Substitutions in a minibinder directed at an Erysipelothrix SIMPL domain-containing protein

The site on this SIMPL domain-containing protein from Erysipelothrix poses a problem of mixed chemistry. Helix, strand and loop lie side by side, and nonpolar residues are interspersed with polar and charged ones, so a binder must fit an uneven surface while compensating any polar group it removes from water.

Target sequence: MSNKLTIEGLGSVYVTPDMMRFSYELVQDGASYASSFDALKTQYENIVKAFKRVEFNTSLIKTSGIEVSILQPTENQPKMFRCVQRLVFEDNINLTKMSELLDHLRTSDDFNFSLSYFLKDSTKADDDALILAINQATDKAKLIADTSGIRLGHICDMEYMNHSSARPMHRMASADMMGSTMTANDLAVTQSIRISWDIK

Starting 74-residue minibinder: MRLVTRVGDVEIVVDVRNVEEDGEPYALVEVDIEDPENALSRSYRVDVEHASLLTFAQIFALTDRAMEDFRASN

Here is the predicted structure of the unmutated complex.
């Protein structure tokens, strides 16, 4: 039975993010489990001190459990124990404080981290994107019907999946001392909907 | 030092390293930006004795300049 026209509509809105996520992996190698673990705890404590120094709320720091592995000896290194812990910190965007924090945390050329930005509450952006998705599907249906010489009837089915691909909430890499700019890059919030119409 | 950032479909990789030419040290900041359709690479020489003398505010400012070029070429 092919007396339907089905269109998937996509809608996107661009919004300025208001939250940042700092992610860092703590790694310490040692000749014994105890030494690598103690080094990791010291590294963690120094990170927390840096957060306090720039006046971030350290209660917002989340950490994983500590994972231990054994590095097999190589020609240039003996058997080593590696302790790894992941750290995540989420707060309102403050790039001045973040830059100061990062300057305090950098102790070597091996300092690697990631920053991402997201919305604390995406409800309005999600709703606005959904309205656009519905309008796009409707406009497409009208275009197809008019071009094909068919009559577009009533809506006979709708499928909405709210958990899907509204998902490029990543961050900016650029800032200046005066705070965030448009180079903080708007995030795309995307919604989709599948709509079917009766046709003749 | 390496920073990986993603904003939407855009990935930005910043690599900062020390370089020495004829006994003259400097920092090289490389910024690579790409999305599914486009890519851009920029390199910036900063005349400092060690890359650790660059603040993250300076690194972000160079990244912002590269991002401006990326947008202008789209």
């Amino acid at each position: 039975m092919s007396n339907k026209l089905t269109i998937e509509g996509l809608g996107s809105v661009y919004v300025t993010p208001d939250m940042m996520r700092f992610s860092y992996e703590l790694v310490q190698d040692g000749a014994s489990y105890a030494s690598s673990f103690d080094a990791l705890k010291t590294q963690y404590e120094n990170i927390v001190k840096a957060f306090k120094r720039v006046e971030f709320n350290t209660s917002l720091i989340k950490t994983s459990g500590i994972e231990v592995s054994i590095l097999q000896p190589t020609e240039n290194q003996p058997k080593m124990f590696r302790c790894v812990q992941r750290l995540v910190f989420e707060d309102n965007i403050n790039l001045t404080k973040m830059s100061e924090l990062l300057d305090h945390l950098r102790t070597s050329d091996d300092f690697n981290f990631s920053l991402s930005y997201f919305l604390k509450d995406s409800t309005k952006a999600d709703d606005d994107a959904l309205i656009l998705a519905i309008n796009q599907a409707t406009d497409k249906a009208k275009l197809i019907a008019d071009t094909s010489g068919i009559r577009l009837g009533h809506i006979c089915d709708m499928e909405y999946m709210n958990h899907s691909s509204a998902r490029p909430m990543h961050r900016m890499a650029s800032a200046d001392m005066m705070g965030s700019t448009m180079t903080a890059n708007d995030l795309a919030v995307t919604q989709s909907i599948r709509i079917s119409w009766d046709i003749k | 030092m390496r920073l990986v950032t993603r904003v939407g479909d855009v990935e930005i990789v910043v690599d900062v390293r020390n370089v020495e030419e004829d006994g003259e040290p400097y920092a090289l900041v490389e910024v690579d930006i790409e999305d599914p359709e486009n890519a851009l690479s920029r390199s910036y020489r900063v005349d400092v004795e060690h890359a650790s003398l660059l603040t993250f505010a300076q690194i972000f400012a160079l990244t912002d300049r590269a991002m401006e070029d990326f947008r202008a070429s789209n």

All structures here are computed, and each verdict on binding is a prediction drawn from a modelled interface rather than a measurement. Each mutant is compared with its parent, the best design up to that point.

The first mutant combines T55Y and A57F, and the predicted outcome is a looser binder than the parent. Binder Thr55, in a loop, only grazes target Asp103 and Arg106, while Ala57, in the binder's helix, lies at the edge of contact with target Ser99. With aromatic rings at both positions, the binder cannot be placed reliably. Crowding against the target helix is a possible cause, and the parent is kept.

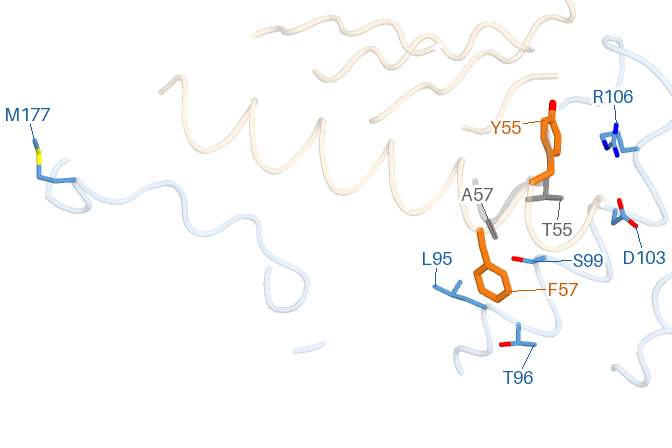
A57F and T55Y are shown near target Ser99, Asp103 and Arg106, with old side chains in gray, new ones in orange and target residues in blue. Only one of the repeated predictions is pictured each time, with dashes for its possible hydrogen bonds; some don't hold up in repeat predictions, and the text doesn't count them.

Put simply, V7E with L54R is predicted to make the binder hold the target less tightly. Val7, in the binder's first strand, lightly touches target Leu187, and binder loop residue Leu54 makes a backbone hydrogen bond to target Arg106. The mutant has no dependable binding geometry. A carboxylate may be poorly suited to a leucine neighbour, although its effect cannot be separated from that of L54R. Neither substitution is retained.

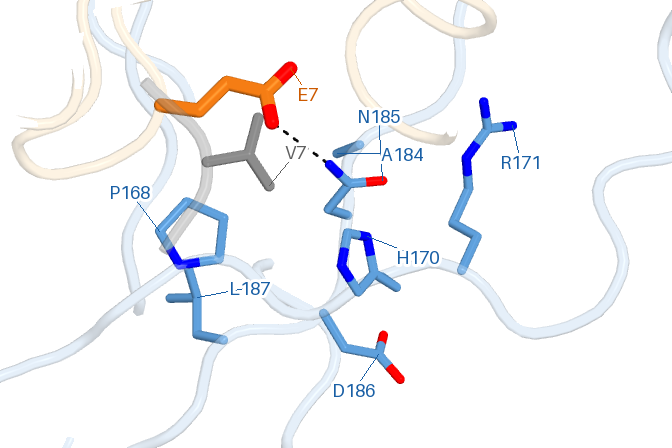
V7E is shown with target Pro168, Asn185, Asp186 and Leu187.

Should L3F and R6E be made, recognition of the target is expected to improve greatly. Binder Phe3 rests against target Phe113, as the leucine did. Binder Arg6 had no steady partner, whereas Glu6 forms main-chain hydrogen bonds with target Leu115 and Tyr117, pairing the two strands as in a β-sheet. The binder shifts, and its Met1 meets target Phe111. Strand pairing plausibly explains the gain, but these bonds do not involve the glutamate side chain, and either substitution could promote them. This mutant becomes the parent.

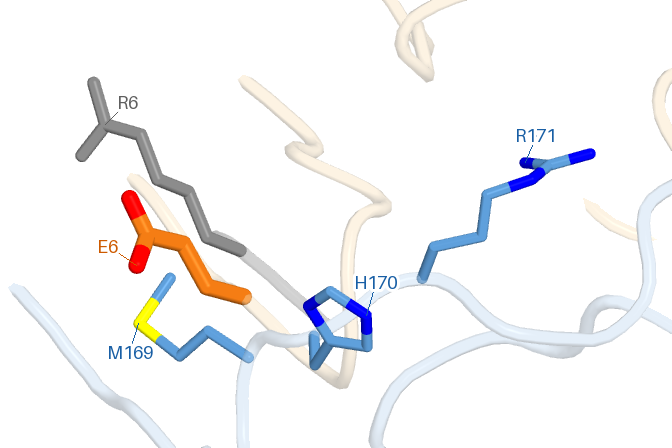
R6E is shown with target Met169, His170 and Arg171.

R2I with T55E gives a much worse predicted binder. Binder position 2 keeps its backbone hydrogen bond to target Asn112, but binder Glu55 places a negative charge close to target Asp103, which threonine had only brushed. Repulsion is a reasonable explanation, though loss of the arginine may contribute. The binder moves, bringing its Leu53 against target Arg106 and its Phe60 against target Leu115, without making up the deficit. The parent stands.

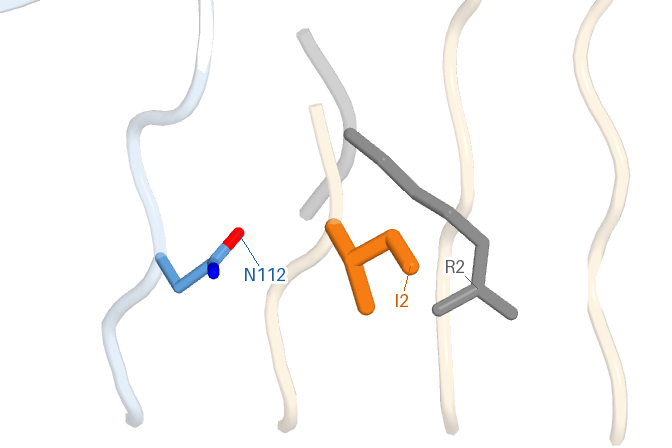
R2I is shown beside target Asn112.

The mutant carrying R2K and F3Y, modelled in complex with the target, seems to bind about as well as the parent. Binder Lys2 preserves the positive charge and the backbone bond to target Asn112, and binder Tyr3 keeps a ring against target Phe113. Such conservative changes appear to be tolerated, but they are not carried forward.

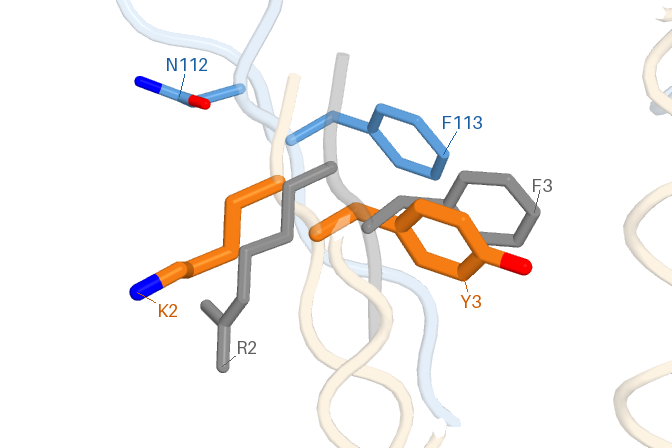
R2K and F3Y are shown with target Asn112 and Phe113.

For A57I with F60I, the computed outcome is looser binding. Binder Ile57 makes fuller contact with target Ser99 than alanine did, but binder position 60 leaves target Ser99 and Leu102 for Met182. As the binder shifts, its Thr5 gains a hydrogen bond to the backbone of target Leu115. However, binder Met1, Glu6 and Phe56 lose, respectively, packing with target Phe111, pairing with Tyr117 and packing with Asp103. The β-branched residues may seat the helix differently and so disturb the strand. Both are dropped.

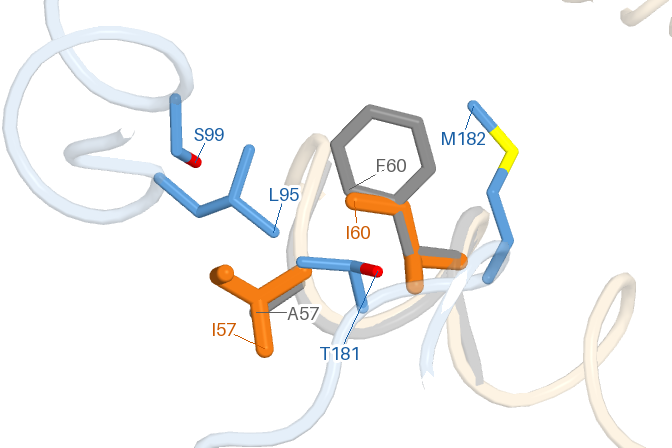
F60I and A57I are shown near target Ser99 and Met182, with the old binder laid onto the new pose.

In short, L54A with F56Y is predicted to weaken binding severely. In the parent, Leu54 makes its backbone bond to target Arg106, and Phe56 nestles among target Ser99, Leu102, Asp103, Arg106, Phe111 and Phe113. No trustworthy arrangement emerges for the mutant. So enclosed a site may have no room or partner for a tyrosine hydroxyl, though shortening Leu54 could also unsettle the binder's loop. The parent is unchanged.

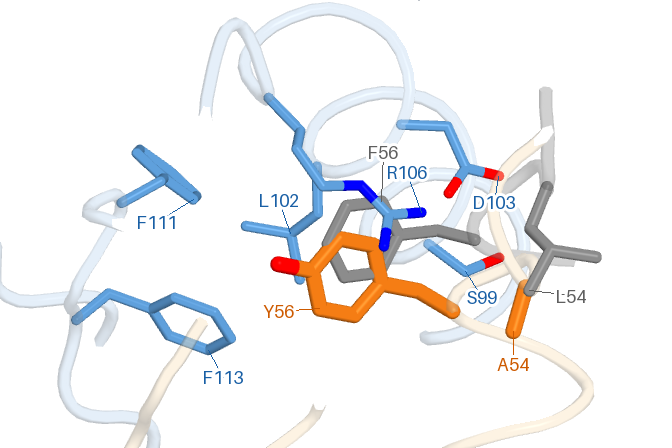
F56Y and L54A are shown with target Leu102, Asp103, Arg106, Phe111 and Phe113.

If L54Y and M67L are introduced, recognition is expected to deteriorate. Binder Tyr54 retains the backbone bond to target Arg106. In the binder's helix, Met67 lay against target Met178, whereas Leu67 only skims target Ser180. The shorter reach of leucine may cost nonpolar contact, and the pair is set aside.

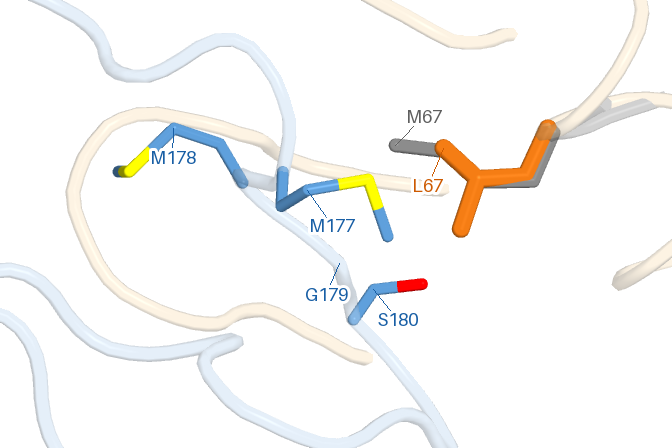
M67L is shown with target Met177, Met178, Gly179 and Ser180.

A51E with F56W yields a far poorer binder in the model. Binder Ala51 scarcely reached target Arg106, and Glu51 gains a backbone hydrogen bond to it but approaches the like charge of target Asp109. Binder Trp56 keeps much of the phenylalanine's environment yet loses target Arg106 and Phe111. New contacts from binder Phe3 to target Met182 and from binder Thr5 to target Leu115 do not compensate. Repulsion, an oversized ring or both may be responsible, and neither change is kept.

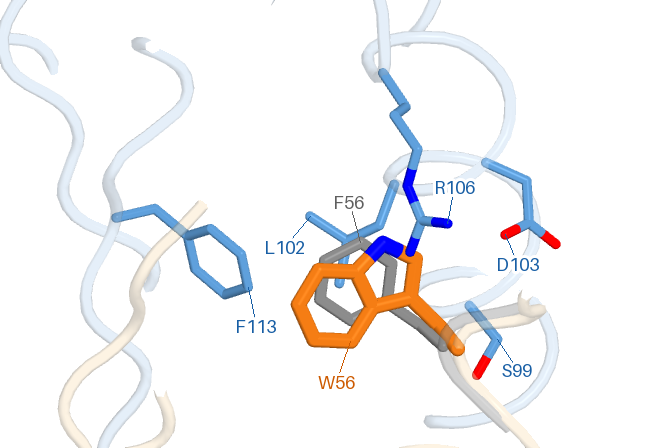
F56W is shown among target Ser99, Leu102, Asp103, Arg106 and Phe113, with the old binder laid onto the new pose.

The mutant with M1R and T5S, when modelled with the target, appears to be a much weaker binder. In the parent, Met1 contacts target Phe111 and Thr5 contacts target Leu115, but the mutant's position on the target is uncertain. Adding a charge and removing a methyl group both make the first strand less hydrophobic, which may loosen its hold. The parent is retained.

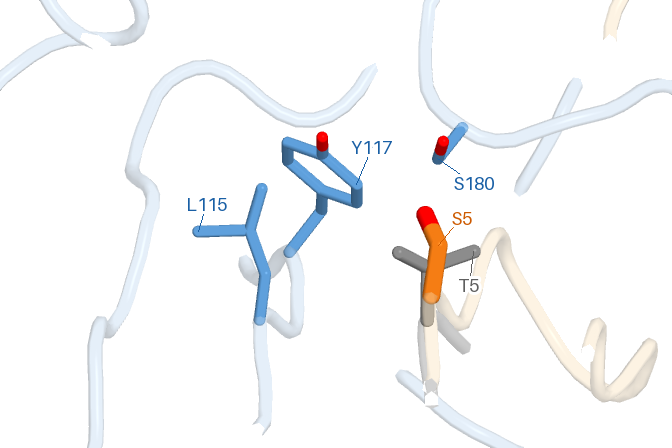
T5S is shown near target Leu115, Tyr117 and Ser180, with the mutant laid onto the parent's pose.

For V7I with M67F, the predicted outcome is a tighter binder than the parent. Binder Ile7 keeps valine's contact with target Tyr117 and also reaches Pro168. Binder position 67 moves from target Met178 to Pro168 and Arg171. The complex rearranges, bringing binder Arg71 against target Arg171 despite their like charges. Both new side chains converge on the proline ring, suggesting that covering this nonpolar patch is favorable. This mutant becomes the parent.

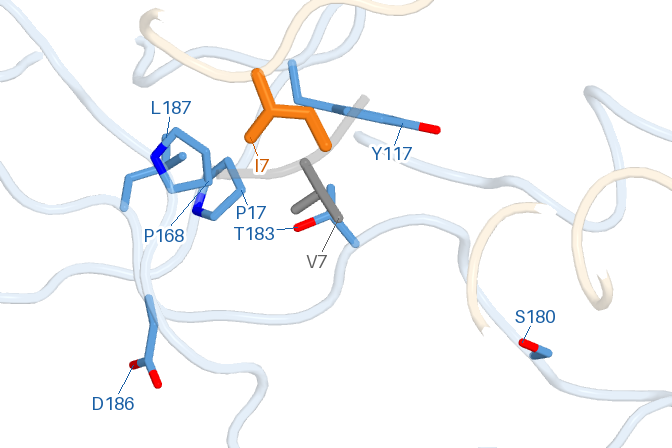
V7I is shown with target Tyr117, Pro168 and Leu187.

Put plainly, R2E with L54F is expected to make the binder adhere less tightly. Both positions keep their backbone bonds, to target Asn112 and Arg106 respectively. Elsewhere, binder Ser52 loses its backbone bond to target Arg106 and binder Phe60 parts from target Met182, although the like-charge approach of binder Arg71 to target Arg171 is relieved. Contacts at the substituted positions do not explain the decline, and the pair is not adopted.

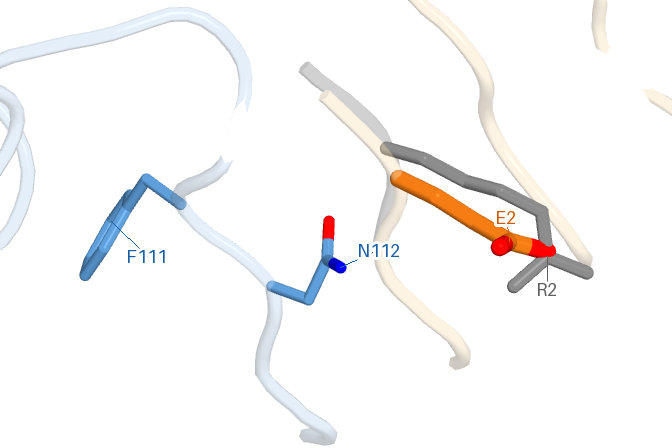
R2E is shown with target Phe111 and Asn112.

Should G8Y and F67I be made, predicted recognition declines. Binder Tyr8 lies against target Ala166 and Leu187, which the loop glycine only bordered. Binder Ile67, however, gives up target Pro168 and Arg171 for glancing contact with Met182 and Asn185. New hydrogen bonds from binder Thr5, Asp64 and Arg71 do not rescue the mutant. Loss of the ring at position 67, or of glycine's flexibility, may outweigh these gains, so the parent remains.

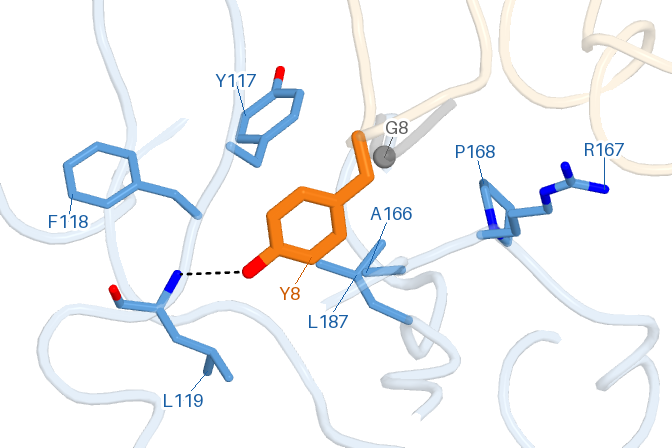
G8Y is shown with target Ala166, Arg167, Pro168 and Leu187.

E68Q with R71M gives a much better predicted binder. Binder Glu68 had no persistent contact, whereas Gln68 hydrogen-bonds to target Asn185. Binder Arg71 bonded to the backbone of target Met169 and His170 but sat against the positive Arg171. Met71 forgoes those bonds and settles on target Pro168 and Met169. Binder Ile7 and Ile12 take over packing against target Met182 from binder Phe60, Thr63 and Asp64, and Ile7 also reaches target Leu187. Relief of repulsion, nonpolar packing and the amide's bond may all contribute. Both substitutions are carried forward.

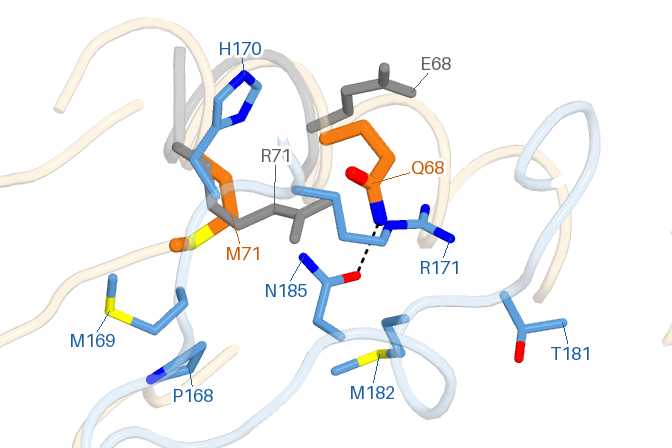
R71M and E68Q are shown with target Pro168, Met169, Arg171 and Asn185.

The mutant bearing T5I and E6P, modelled on the target, seems to bind far more weakly. Binder Ile5 keeps target Tyr117 and Met182 but loses Leu115. Binder Pro6 touches target Ser116 in place of the main-chain bonds to Leu115 and Tyr117. Proline has no amide hydrogen and fits poorly in a sheet, so it probably disrupts the pairing. Binder Ile7, Phe60 and Gln68 also lose contacts, while binder Thr63 regains target Met182. The parent is kept.

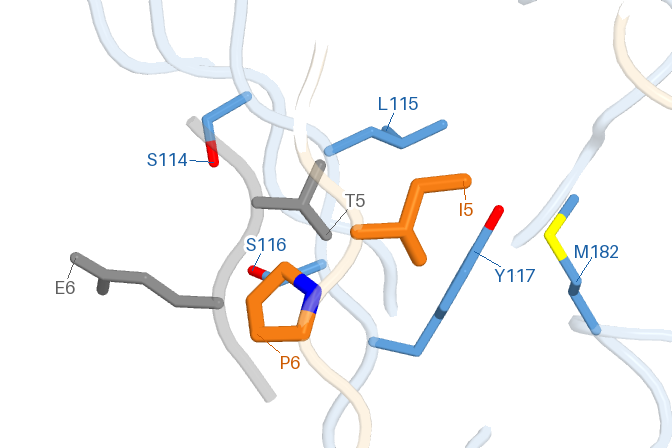
T5I and E6P are shown with target Leu115, Ser116, Tyr117 and Met182.

The best design overall carries L3F, R6E, V7I, M67F, E68Q and R71M. It is predicted to bind far better than the starting design, and its interface is modelled with confidence.

Final sequence: MRFVTEIGDVEIVVDVRNVEEDGEPYALVEVDIEDPENALSRSYRVDVEHASLLTFAQIFALTDRAFQDFMASN

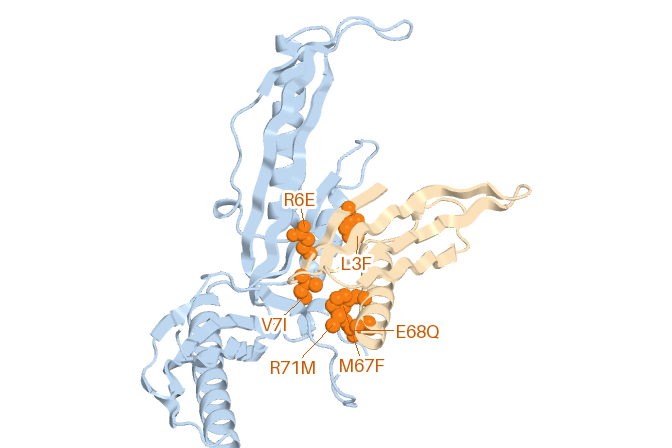
The final complex is shown with the target in pale blue, the binder in pale orange and the side chains that differ from the start as orange spheres.

The predictions favor a binder whose first strand pairs, through the main chain at positions 4 and 6, with target Phe113, Leu115 and Tyr117. The flanking binder side chains supply packing, with an aromatic ring at 3 against target Phe113, threonine at 5 against Leu115 and isoleucine at 7 against Tyr117 and Pro168. Phenylalanines at binder positions 56 and 60 suit the target helix around Ser99 and Leu102. Nonpolar binder Phe67 and Met71 cover target Pro168, while binder Gln68 bonds to target Asn185 and binder Asp9 forms a salt bridge with target Arg167.

The predictions disfavor proline in the pairing strand, tyrosine or tryptophan at binder position 56, and branched aliphatic residues at 60 or 67. They also disfavor acidic groups near target Asp103 or Asp109 and a positive charge beside target Arg171. Because the substitutions were made in pairs, each preference at a single position remains an inference.